# Substitutions in a minibinder against TraW

The binder covered a mixed surface of strands, loops and short helices on TraW, a bacterial protein of the F-type conjugative transfer system. Leucine, valine, proline and phenylalanine side chains formed a greasy patch there, bordered by arginines and a lysine. All structures and binding outcomes here were computed, and none was measured.

Target sequence: MWSLARVLLLLFSCTTFSAFAAELGVVGPTYEIAEPDLIEVIQARLKQMKKSGELARKQTEYRDKVIGGIEAPKIVAGVKATDAPRTYHVDPTLSVDRDIRNAEGALLFARGTKVNPFDHVSLTRNLLFFDGRDSRQVAFAKLRLGEGSGKNKPILVAGEPLKLMRAWKQAVYYDQGGSLVRRLGIRQVPAIVSQDGKRLRIDEVRP

Starting binder, 73 residues: SEKIQELLFELYEELKKSSDPKEKIAIAKLLMVFIGAESGSIDDPDFYFEIFEDSLSPSAKKIAKEIISALSQ

The binder presented mainly its second and third helices and the loop between them. Each variant was built on the working design, the best one so far, and compared with it.

## K22P + E53K

With K22P + E53K in place, TraW was predicted to be engaged far less well, and no reliable complex emerged. Binder Glu53, in helix 3, had formed a salt bridge with target Lys153, so lysine probably turned attraction into repulsion. Proline could also have disturbed helix 2, where Lys22 had grazed target Val121.

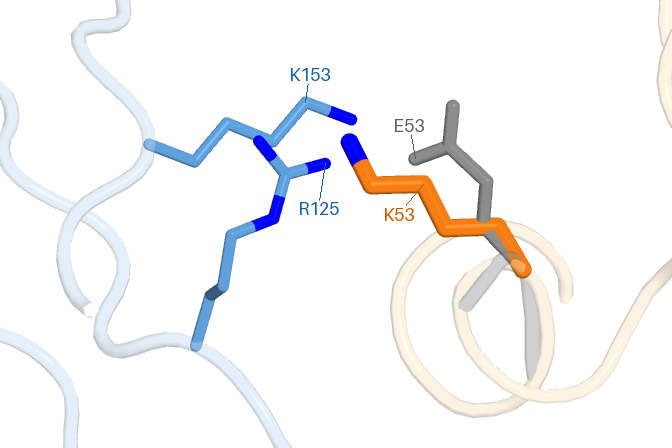
E53K laid onto the earlier pose near target Arg125 and Lys153, with the old side chain gray, the new one orange and target residues blue. Throughout, dashed lines are the polar contacts of just the one model drawn; a bond that most other predictions lack is treated as absent in the text.

## I25L + S41T

Predicted affinity fell sharply with I25L + S41T, again without a credible docking. Binder Ile25, in helix 2, had rested against target His120, while loop residue Ser41 skimmed target Ser95, Asp97 and Arg98. Those contacts did not explain why such conservative substitutions cost so much.

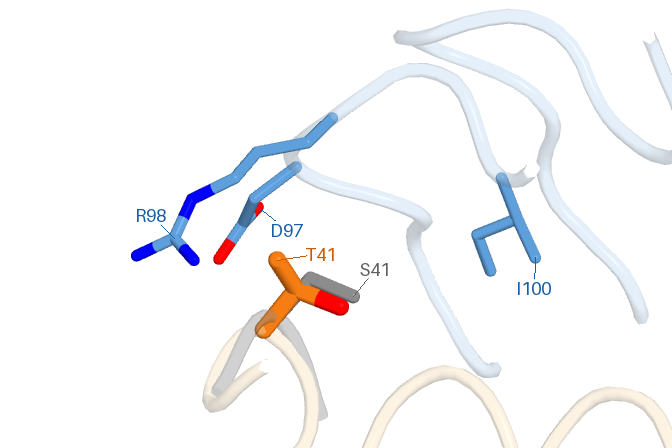
S41T laid onto the earlier pose near target Asp97, Arg98 and Ile100.

## S39A + E53Q

The S39A + E53Q variant was expected to associate far less readily, and could not be placed with confidence. Binder Ser39 had hydrogen-bonded to target Arg98 through its backbone, which alanine could still offer. Losing the Glu53 charge opposite target Lys153 seemed the likelier cause, although it was not isolated.

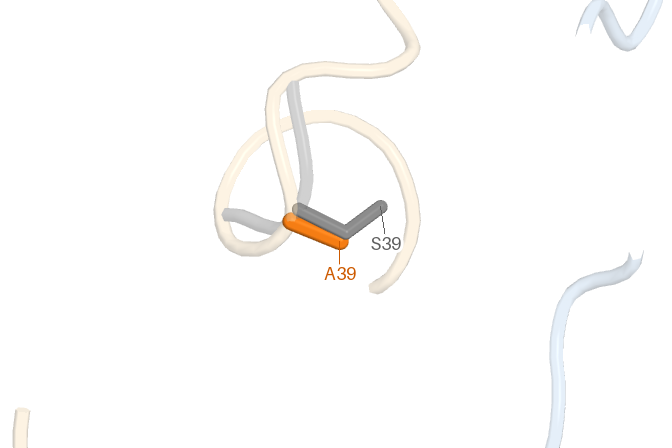
S39A laid onto the earlier pose, with no target residue close enough to draw.

## D46Q + I68L

D46Q + I68L moved computed affinity up and became the working design. As the binder repositioned, its residue 46 in helix 3 traded a hydrogen bond to target Ser179 for contact with Leu180, which a longer, neutral side chain may suit. Position 68 in helix 4 stayed off the target, but an internal effect remained possible.

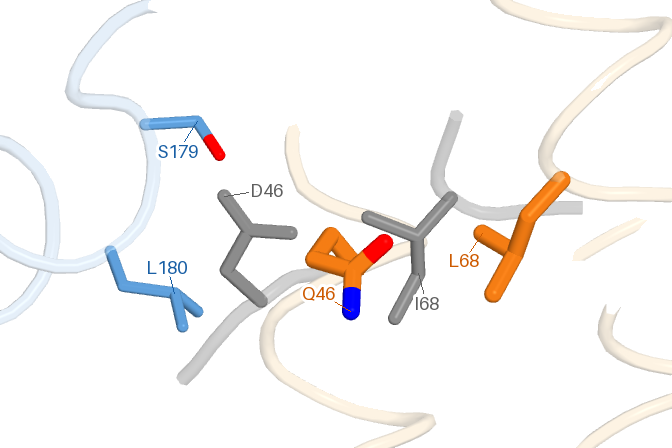
D46Q + I68L, with target Ser179 and Leu180.

## M32Q + F52L

For M32Q + F52L, modelled binding was far lower. Binder Met32, in helix 2, had nestled among target Leu94, Val96, Phe109 and Val115, whereas glutamine only brushed Leu38 in a different docking. Binder Leu52 kept target Val121 but lost the phenylalanine's contact with Pro117. Both substitutions plausibly eroded the hydrophobic center.

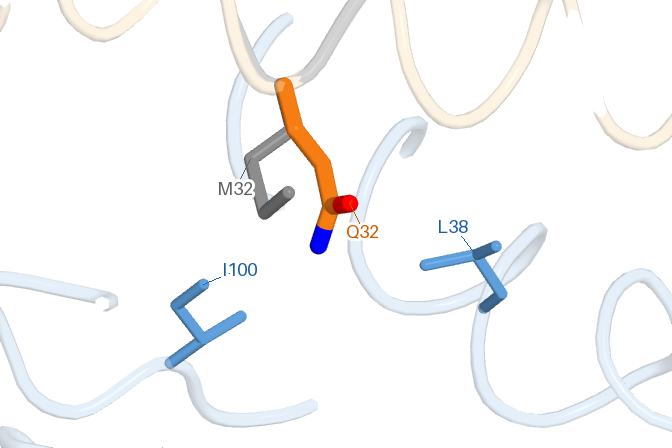
M32Q near target Leu38 and Ile100, with the old binder laid onto the new pose.

## S39E + Q73L

The predicted binding outlook for S39E + Q73L was worse. In a shifted pose, binder Glu39 exchanged serine's glancing contact with target Arg98 for Ile100 and a salt bridge to Arg45. The binder's previously free end, now Leu73, met target Lys58, Gln59 and Tyr62. These added contacts did not account for the decline.

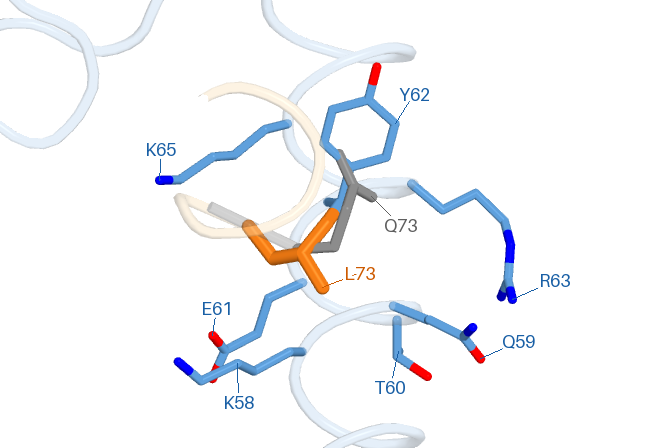
Q73L beside target Lys58, Gln59 and Tyr62, with the old binder laid onto the new pose.

## I42F + Q46M

With I42F + Q46M, predicted engagement was much poorer, and no dependable pose was found. Binder Ile42, in the loop, had lightly touched target Leu94, and Gln46 had leaned on target Leu180. A rigid aromatic ring might have crowded the loop, but the pair left that unsettled.

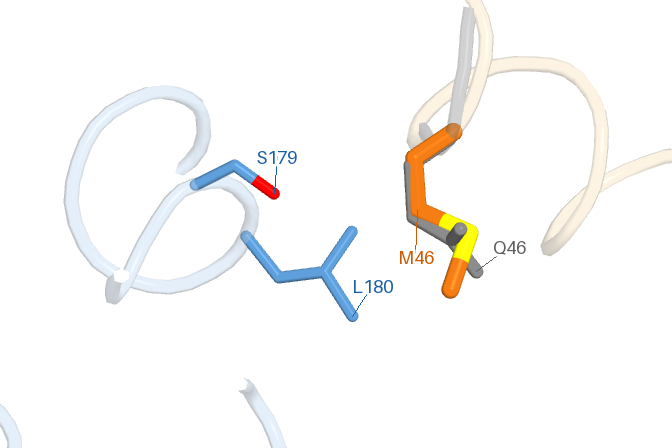
Q46M laid onto the earlier pose near target Ser179 and Leu180.

## F9Y + Q46M

Predicted affinity was retained with F9Y + Q46M, and the working design stood. The pose moved, and binder position 9 in helix 1 lost target Leu8, while Met46 covered target Leu180 as glutamine had. Tolerance of methionine here pointed toward I42F as the previous variant's problem.

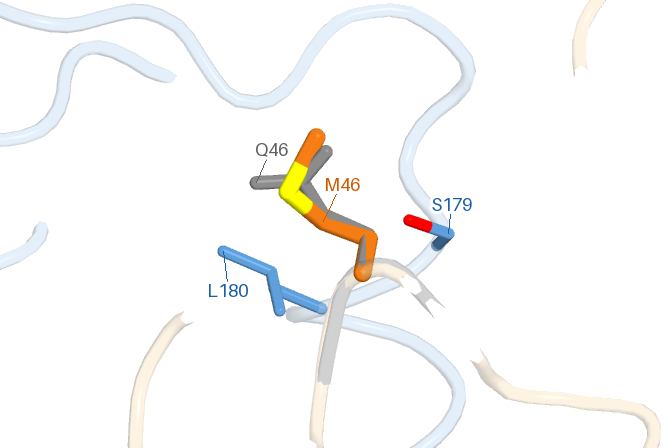
Q46M near target Ser179 and Leu180, with the old binder laid onto the new pose.

## I35Y

The I35Y variant was predicted to associate more readily and was carried forward. Binder Ile35, in helix 2, had scarcely reached target Ile100, but tyrosine lay against both Ile100 and Leu108. The larger ring probably covered more hydrophobic surface, outweighing binder Tyr48's loss of target Pro117 as the pose adjusted.

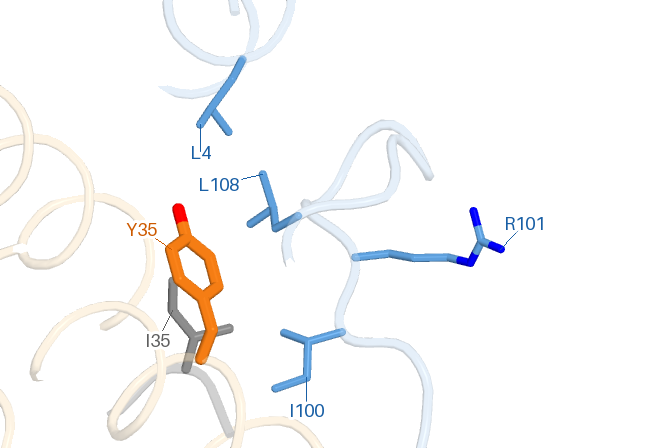
I35Y with target Ile100, Arg101 and Leu108.

## K65E

K65E left computed affinity about flat and was not adopted. Neither lysine nor glutamate at this helix 4 position of the binder made lasting contact with TraW, consistent with the charge reversal mattering little.

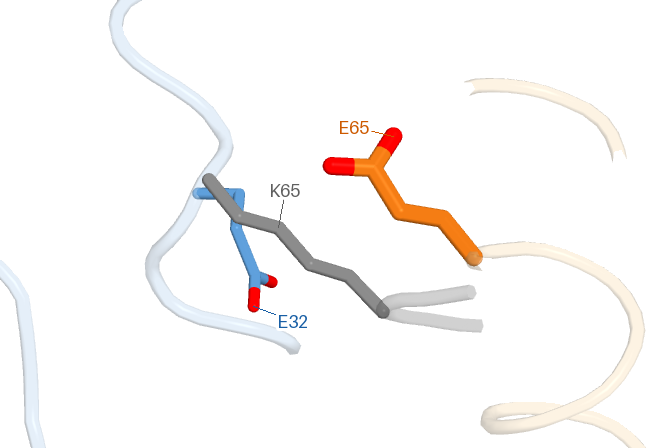
K65E with target Glu32.

## K22L + K65E

For K22L + K65E, modelled binding was higher, making this the working design. Binder Lys22 had skimmed target His120 and Val121, while leucine settled onto Val121. Since K65E alone had been neutral and still made no contact, this hydrophobic pairing was the likely source. Elsewhere, binder Lys29 gained target His120, Tyr35 gained Asn102 and Tyr48 recovered Pro117. Binder Lys29 lost a hydrogen bond to the target's Asn116 backbone, and Met32 lost Val96.

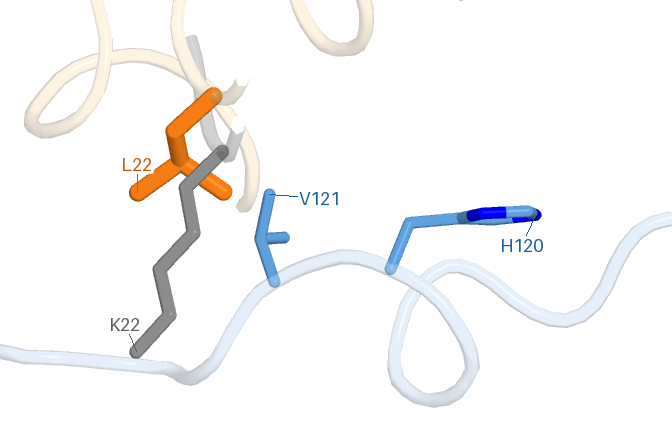
K22L with target His120 and Val121.

## Y35M + Y48F

The predicted outlook for Y35M + Y48F was strongly negative. Binder Met35 kept target Leu108 but lost Asn102. Phe48, in binder helix 3, kept target Leu94 but lost Pro117 and, lacking a hydroxyl, the hydrogen bond to the Pro92 backbone. Binder Leu22 also left target Val121. The hydroxyl may have been an anchor, though either substitution could have contributed.

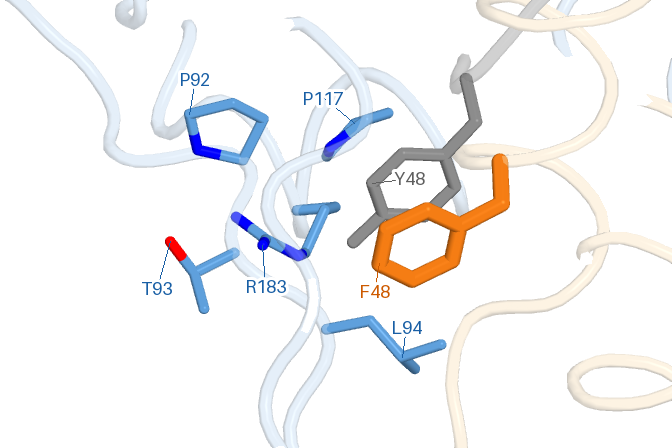
Y48F among target Pro92, Thr93, Leu94, Pro117 and Arg183.

## L22K + K29I

With L22K + K29I, TraW was predicted to be engaged better, and this became the working design. The restored binder Lys22 gave up target Val121, while Ile29 in helix 2 kept lysine's contacts with target Val115 and His120 in a shifted pose. This variant differed from the earlier K65E variant only at position 29, so isoleucine earned the credit, probably by suiting that surface better than a charged side chain.

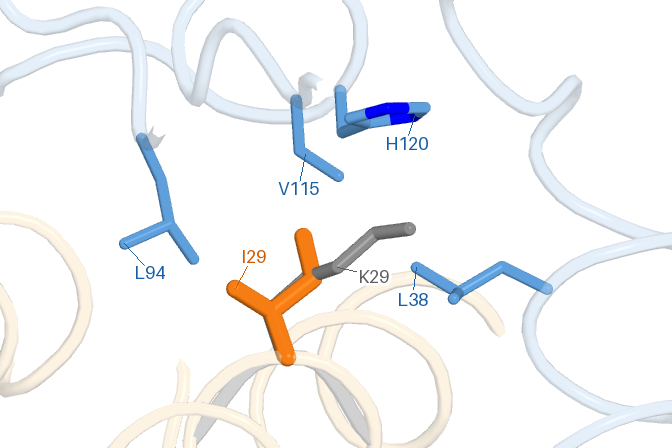
K29I near target Leu94, Val115 and His120, with the old binder laid onto the new pose.

## S69E

Predicted affinity was essentially unchanged by S69E, which was not kept. The pose moved, but binder position 69 in helix 4 had no persistent partner on TraW before or after.

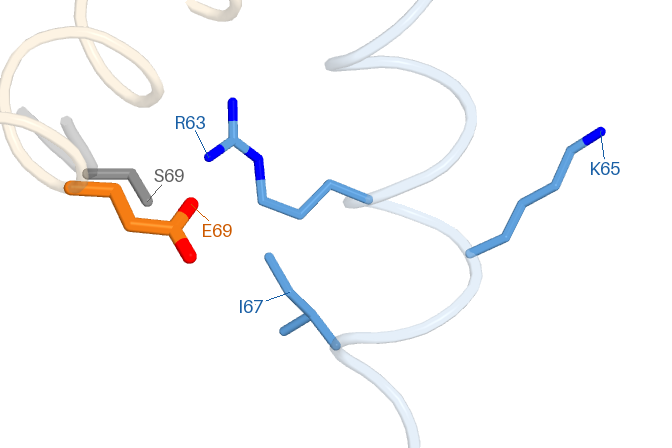
S69E with target Arg63, Lys65 and Ile67.

## S39Q + S69E

The S39Q + S69E variant was expected to associate about as readily as the working design, which stayed. Where binder Ser39 had lacked a partner, glutamine met target Ile100 and Arg101 and hydrogen-bonded to the Arg101 backbone. Binder Glu69 reached target Arg63, and Ser41 gained Ile100 and a hydrogen bond to the Arg98 backbone. Such peripheral contacts may barely repay the cost of displacing water.

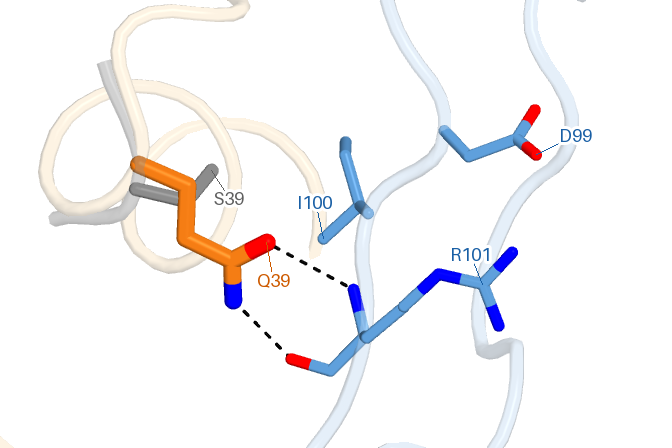
S39Q with target Asp99, Ile100 and Arg101.

## A28L + S39Q

A28L + S39Q held computed affinity roughly level and was set aside. In an adjusted pose, binder Leu28 in helix 2 reached target Phe109, which alanine had not, and Gln39 again found target Ile100 and the Arg101 backbone. The contacts did not explain why the extra hydrophobic coverage went unrewarded.

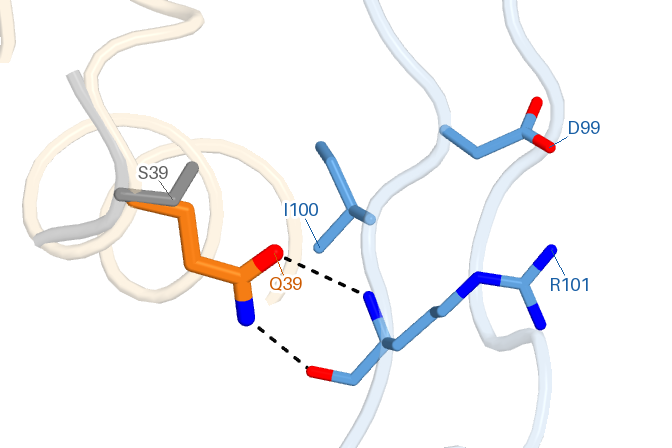
S39Q near target Asp99, Ile100 and Arg101, with the old binder laid onto the new pose.

## I51A + E66F

For I51A + E66F, modelled binding was much lower. Binder Ile51, in helix 3, had pressed against target Pro117 and Phe118, whereas alanine only grazed Leu123 and Thr124. Position 66 stayed off the target. As the binder moved, its Ile29, Ile42 and Phe47 lost target His120, Leu94 and Pro92, respectively, and new contacts with Pro117, Arg183 and Lys153 did not compensate. A hollow at position 51 was the likelier, though unisolated, cause.

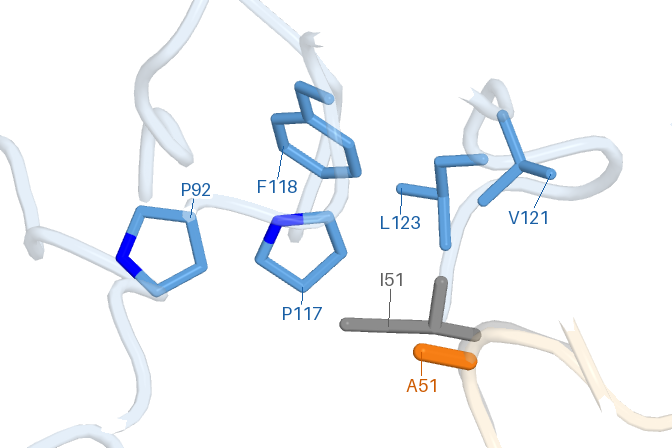
I51A among target Pro92, Pro117, Phe118, Val121 and Leu123.

## S39Q + D44H

The predicted outlook for S39Q + D44H was neutral, and neither substitution was kept. His44, in the binder's loop, still lay against target Arg183 but lost aspartate's salt bridge. In the shifted pose, binder Gln39 again met target Ile100 and the Arg101 backbone, while Ser41 gained Ile100 and hydrogen bonds to the Asp97 and Arg98 backbones. The salt bridge was apparently dispensable, or offset by these contacts.

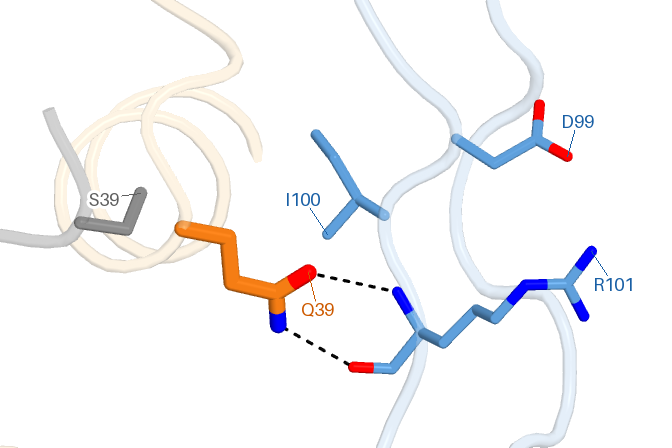
S39Q with target Asp99, Ile100 and Arg101.

## The final design

The best design came from L22K + K29I and differed from the start by K29I + I35Y + D46Q + K65E + I68L. It was predicted to bind far better than the starting binder, with a confidently modelled interface.

Final sequence: SEKIQELLFELYEELKKSSDPKEKIAIAILLMVFYGAESGSIDDPQFYFEIFEDSLSPSAKKIAEEILSALSQ

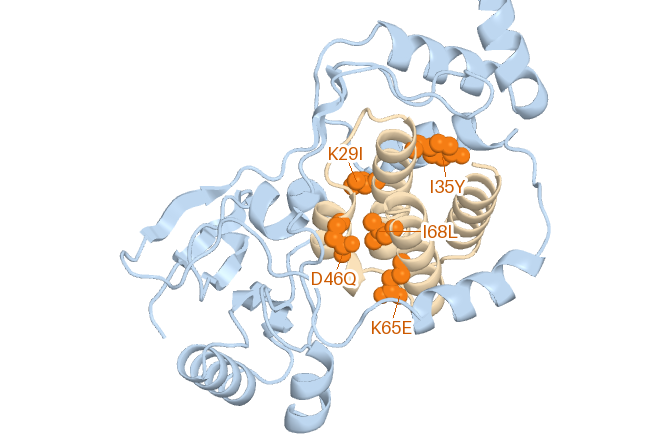
The whole final complex, with the target pale blue, the binder pale orange and side chains that differ from the start as orange spheres.

## What the predictions favored against TraW

The predictions favored a well-filled hydrophobic center. From binder helix 2, Ile29 covered target Val115 and His120, Met32 sat among Leu94, Phe109, Thr113 and Val115, and the large ring of Tyr35 reached Asn102 and Leu108. From binder helix 3, Ile51 and Phe52 covered target Pro117, Phe118 and Val121, while Tyr48 added hydrogen bonds to the backbone of Pro92 through Leu94. Binder Phe47, never varied, lay against target Pro92, Arg183, Leu184 and Leu200.

At the rim, the favored design placed acidic Glu50, Glu53 and Asp54 opposite target Lys153 and Arg125, and a long neutral side chain at binder position 46 beside target Leu180. Extra contacts from binder positions 28, 39 and 69 brought no predicted gain.

The changes to avoid, all inferred from paired substitutions, were shrinking the central side chains or making them polar, removing the Tyr48 hydroxyl, neutralizing or reversing Glu53, putting proline in helix 2, and altering binder Ile25, Ser41 or Ile42.